User: The target is an Asp23/Gls24 family envelope stress response protein from Candidatus Bipolaricaulota.

Target sequence: MARDEELIGESPEEGQISISRDVIATIAGLAAVDVAGVAPPRGGTMPRGEAVRRLVEVELSEGRVRLALKVGVLYGHAVQEVAQALQTRVKAEVEKMTALPVDEVNVEVVRVVFPEEGRRKGRSS

Starting antibody Fv, with heavy (HC) and light (LC) chains each numbered sequentially: VH: QITLKESGPTLVKPTQTLTLTCTFSGFSLSTRGVVISWIRQPPGKALEWLALIMGNGSTLNNPSLKSRLTVTKDTSKNQVVLTMTNMDPVDTATYYCARARGNDGFDYWGQGTLVTVSS VL: DIQMTQSPSSLSTSVGDRVTITCRASQGVDDELAWYQQKPGKAPKLLIYEASNLRSGVASRFSGSGSGTDFTFTISSLQPEDVATYFCQQWYEIPFTFGQGTKLEIK

Advisor: All structures and binding outcomes here are computed predictions, not measurements.

User: Does HC N103P send predicted binding up, down, or leave it flat?

Advisor: Flat. The asparagine in CDR-H3 only grazes target F114 and R119, while proline rests against F114. That closer nonpolar contact brings no clear benefit, so the starting sequence remains the working design.

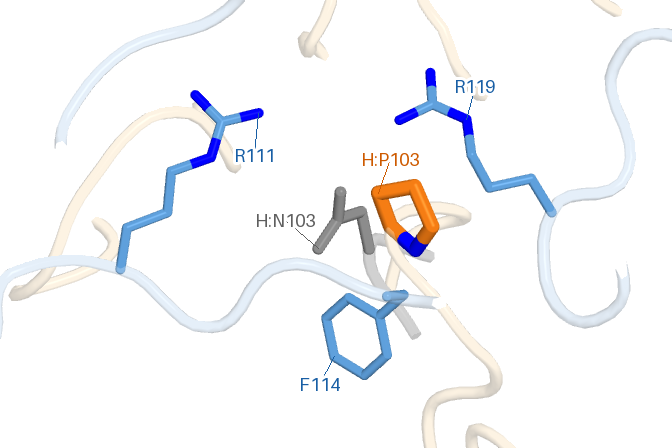
HC N103P near target R111, F114 and R119, with the old side chain gray, the new one orange and target residues blue. The close-ups each come from a single predicted structure, whose polar contacts are dashed; a bond that most other predictions lack is treated as absent in the text.

User: Is LC E93L likely to gain or lose affinity?

Advisor: Likely to gain. Both side chains at this CDR-L3 position lie against target V110, but leucine probably suits that hydrophobic neighbor better than a charged glutamate does. The gain comes despite the loss of a salt bridge between LC E50 and target R119. LC L93 joins the working design.

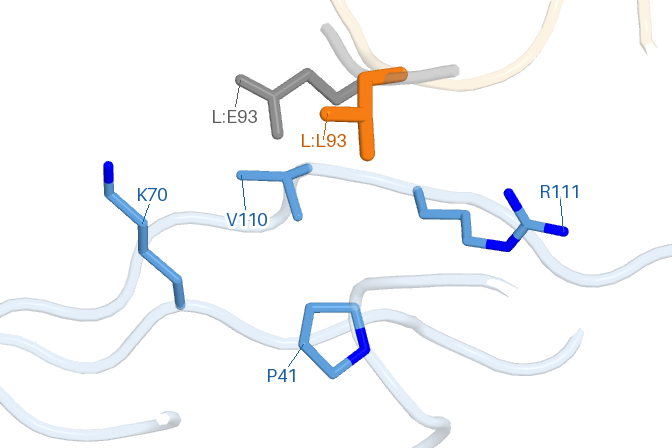
LC E93L with target P41, K70, V110 and R111.

User: What happens to affinity when HC R32Q is introduced?

Advisor: Predicted affinity holds steady. In CDR-H1, arginine and glutamine both lean on target P115, which suggests that this contact needs no positive charge. The working design keeps arginine.

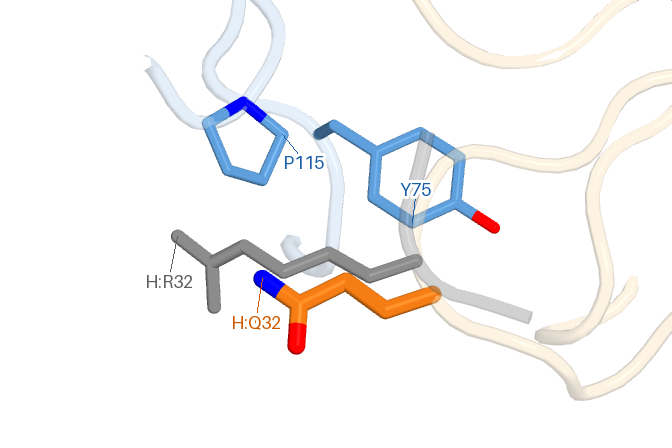
HC R32Q beside target Y75 and P115.

User: Up, down, or flat for HC G33K together with HC S58W?

Advisor: Predicted binding goes far down. HC G33 in CDR-H1 hydrogen-bonds through its backbone to target Y75, while HC S58 in CDR-H2 nestles against target V79 and bonds to its backbone. The variant cannot be placed reliably on the target. Crowding at these small residues is plausible, but this step cannot separate the replacements. Neither is kept.

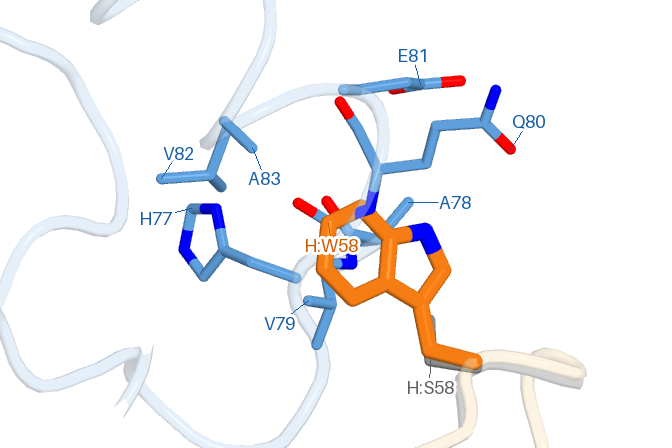
HC S58W laid onto the earlier design's pose, with target residues H77 through A83.

User: Would HC N56S gain or lose affinity?

Advisor: It is expected to lose affinity. The CDR-H2 asparagine hydrogen-bonds to the backbone of target H77, whereas serine makes no lasting contact. Serine is polar too, but is probably too short to span the gap. Asparagine stays.

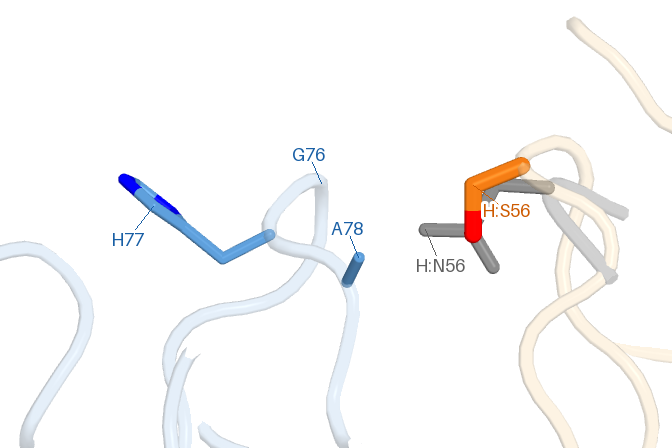
HC N56S near target G76, H77 and A78.

User: How does affinity respond to LC I94K?

Advisor: Predicted affinity falls sharply. The CDR-L3 isoleucine sits against target V110, and their backbones share a hydrogen bond. Lysine retains both interactions, reaches target E108 and bonds to the backbone of target V109. However, the binding pose moves: HC L60 meets target R111 and V112, while HC V35 parts from target F114 and LC Y92 from target R111. A charge seems poorly suited to this nonpolar spot, even with the added contacts. The replacement is dropped.

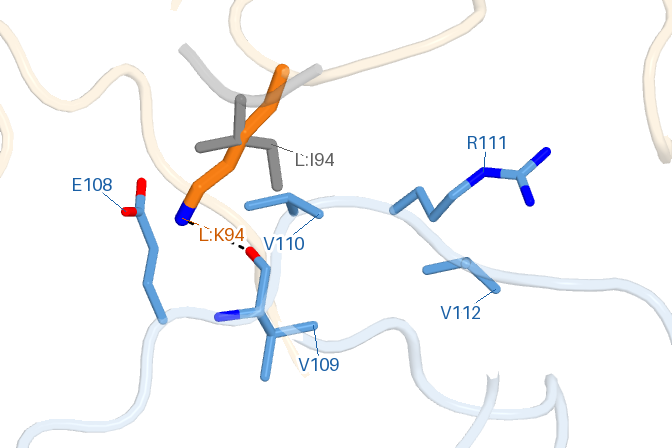
LC I94K along target residues E108 through V112.

User: Is binding up, down, or flat with HC N56T?

Advisor: Down, by prediction. Threonine touches target G76 but gives up the hydrogen bond to the target H77 backbone. Since serine also loses it, the reach and geometry of the amide appear to matter. The working design retains HC N56.

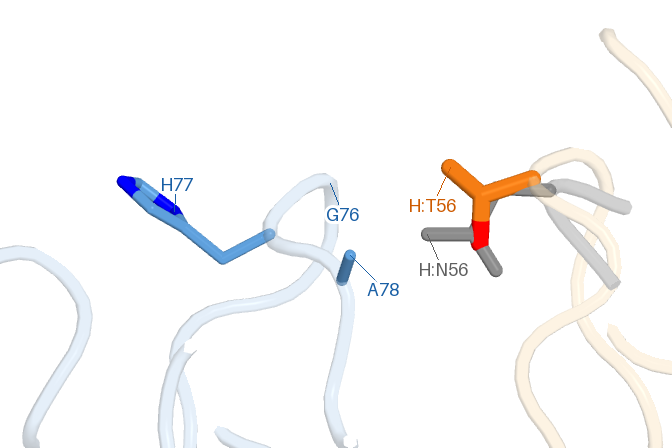
HC N56T beside target G76, H77 and A78.

User: Is a gain or a loss likely from HC S58L plus HC G102Y?

Advisor: A large loss is predicted. Leucine lacks the hydroxyl that HC S58 offers the target V79 backbone, and tyrosine adds a bulky ring in CDR-H3, where glycine only brushes target F114. No dependable binding arrangement emerges, and either replacement could be responsible. Both are set aside.

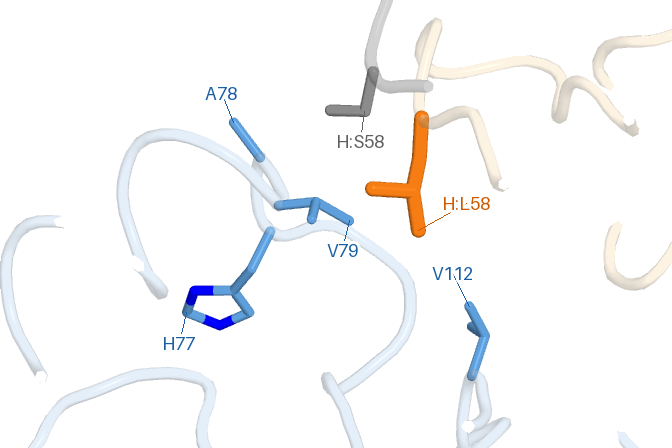
HC S58L with target H77, A78, V79 and V112.

User: What does LC F96W do to affinity?

Advisor: Computed affinity rises. Neither aromatic side chain at this CDR-L3 position makes sustained contact with the target, so the contacts do not explain the gain. The larger ring might support the neighboring loops, but that is conjecture. LC W96 is carried forward alongside LC L93.

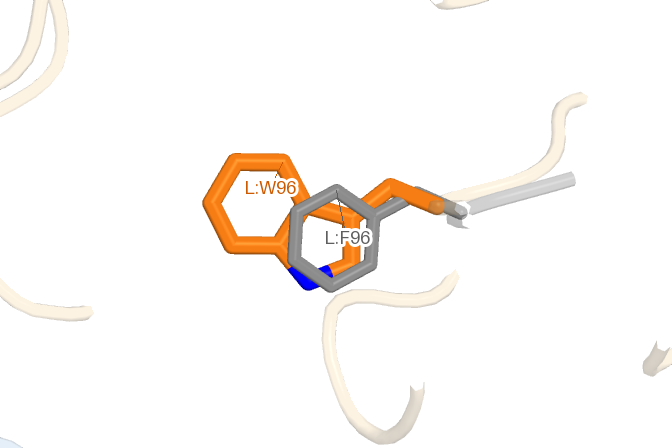
LC F96W, with no target residue close enough to be drawn.

User: Up, down, or flat for LC E50D?

Advisor: Flat, in the prediction. In the working design this CDR-L2 glutamate has no stable partner on the target, while aspartate forms a salt bridge with target R119. The attraction may merely offset the cost of drawing both charges away from water. Glutamate stays.

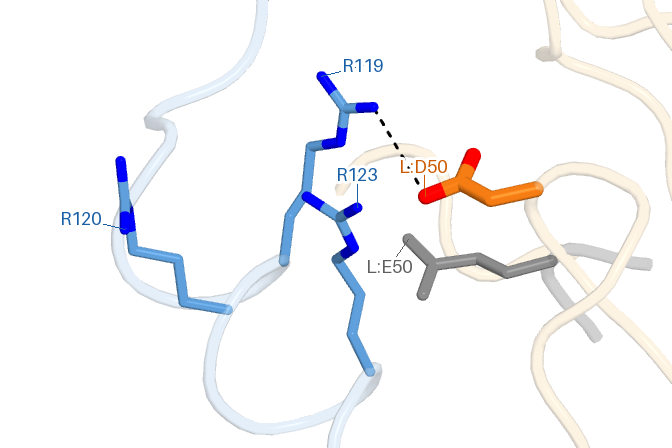
LC E50D near target R119, R120 and R123.

User: Would HC V35M with LC Q27W gain or lose affinity?

Advisor: The pair is predicted to lose affinity. HC V35 in CDR-H1 touches both target Y75 and F114, while methionine keeps only F114. In CDR-L1, tryptophan lies against target R42 in place of glutamine's hydrogen bond to it. HC R32 also loses contact with target P115. Any of these changes could contribute, and neither replacement is kept.

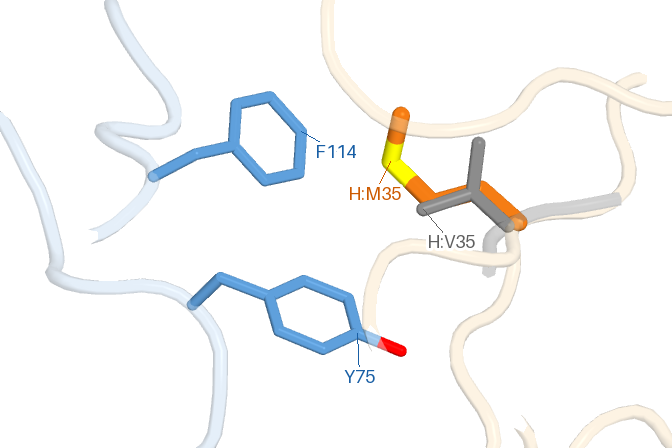
HC V35M with target Y75 and F114.

User: What happens when HC V35A and HC G55R are introduced together?

Advisor: Modelled affinity falls steeply. Alanine holds on to target F114 but loses target Y75. In CDR-H2, arginine presses against that tyrosine, which glycine hardly reaches, and LC W91 gains contact with target F114. A disturbed fit around target Y75 is a reasonable inference, though the effects of the two replacements cannot be separated. The working design is unchanged.

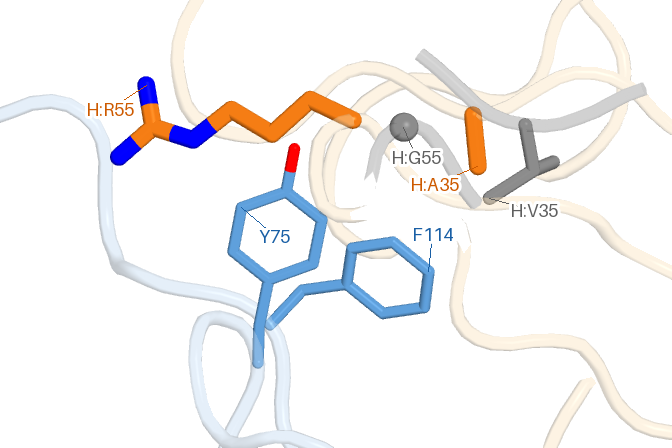
HC V35A and HC G55R around target Y75 and F114.

User: Does HC S58F alone move binding up, down, or leave it flat?

Advisor: Far down, as computed. Phenylalanine cannot make serine's hydrogen bond to the target V79 backbone, and the variant has no trustworthy placement on the target. This step shows that a bulky replacement here is enough for a large predicted loss. It fits the paired steps with tryptophan and leucine, without showing that their partner replacements are harmless. Serine stays.

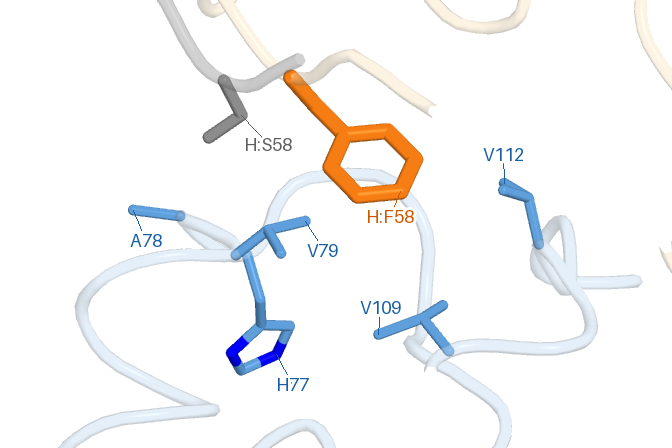
HC S58F among target H77, A78, V79, V109 and V112.

User: Is HC M54I likely to gain or lose affinity?

Advisor: It is expected to lose a great deal. Methionine and isoleucine both meet target Y75 from CDR-H2, so the contacts alone do not account for the drop. Isoleucine branches close to the backbone and may fit poorly where a flexible, unbranched chain can settle. Methionine is retained.

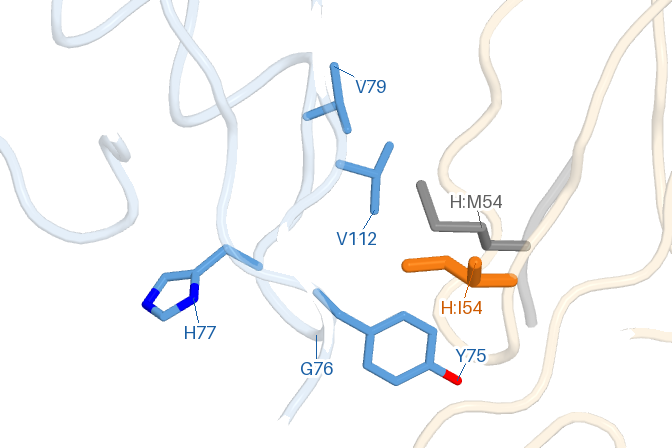
HC M54I near target Y75, G76, H77, V79 and V112.

User: What happens to affinity with LC W91Q plus LC I94L?

Advisor: Predicted affinity rises. Both positions are in CDR-L3, and neither tryptophan nor glutamine at LC 91 consistently touches the target. Leucine at LC 94 preserves the backbone hydrogen bond and side-chain contact with target V110, and also reaches target R111. That broader fit may help, but neither replacement is tested alone. Both enter the working design.

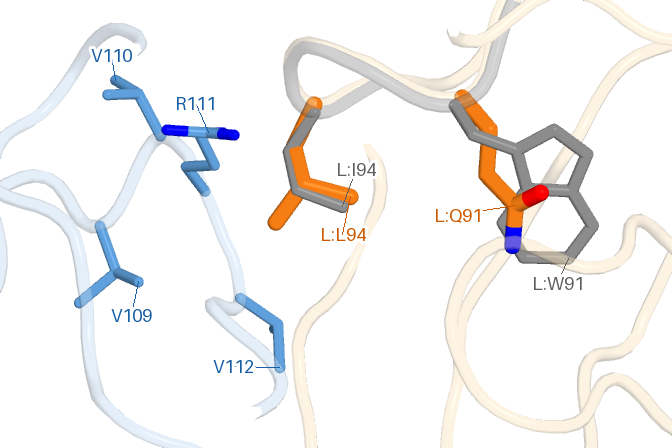
LC I94L and LC W91Q with target V109, V110, R111 and V112.

User: Up, down, or flat for HC V34I?

Advisor: Flat, by prediction. This CDR-H1 residue bonds to target Y75 through its backbone, which isoleucine does as well. The salt bridge between LC E50 and target R119 reappears without evident benefit. Valine stays.

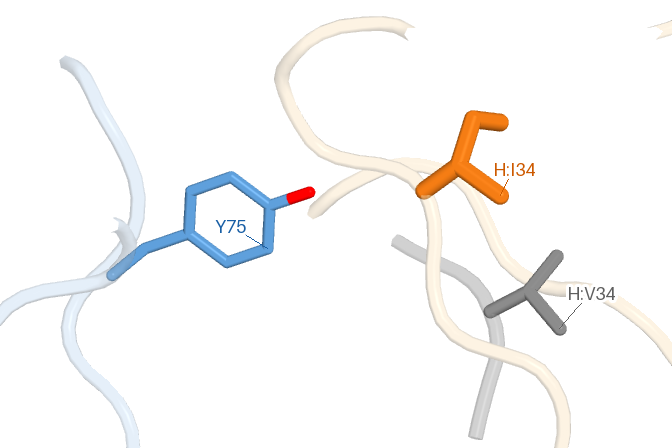
HC V34I beside target Y75.

User: Which design is best overall, and what does this target want from a binder?

Advisor: The best design carries LC W91Q, E93L, I94L and F96W, all in CDR-L3. Its predicted binding is far better than that of the start, and its interface is modelled with confidence.

Its sequence: VH: QITLKESGPTLVKPTQTLTLTCTFSGFSLSTRGVVISWIRQPPGKALEWLALIMGNGSTLNNPSLKSRLTVTKDTSKNQVVLTMTNMDPVDTATYYCARARGNDGFDYWGQGTLVTVSS VL: DIQMTQSPSSLSTSVGDRVTITCRASQGVDDELAWYQQKPGKAPKLLIYEASNLRSGVASRFSGSGSGTDFTFTISSLQPEDVATYFCQQQYLLPWTFGQGTKLEIK

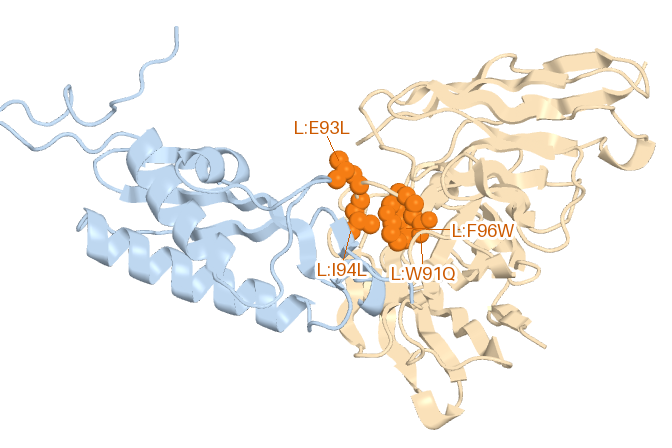
The whole final complex, with the target pale blue, the binder pale orange and side chains that differ from the start as orange spheres.

On the light chain, the predictions favor aliphatic side chains at LC 93 and 94 against target V110 and R111, with the backbone bond from LC 94 to target V110 intact. Around them, LC E32 forms a salt bridge with target R111, LC Q27 bonds to target R42, and LC Y92 lies against both arginines while bonding to the target G43 backbone. Tryptophan is favored at LC 96, apparently indirectly.

On the heavy chain, they favor preserving the fit around target Y75, which involves backbone bonds from HC T31, G33 and V34, a compact valine at HC 35 and a flexible methionine at HC 54. They also favor asparagine at HC 56 and a small serine at HC 58, which bond to the target backbone at H77 and V79 respectively.

The predictions argue against bulk at HC 58, serine or threonine at HC 56, isoleucine at HC 54 and lysine at LC 94, and they give little reward for a salt bridge to target R119.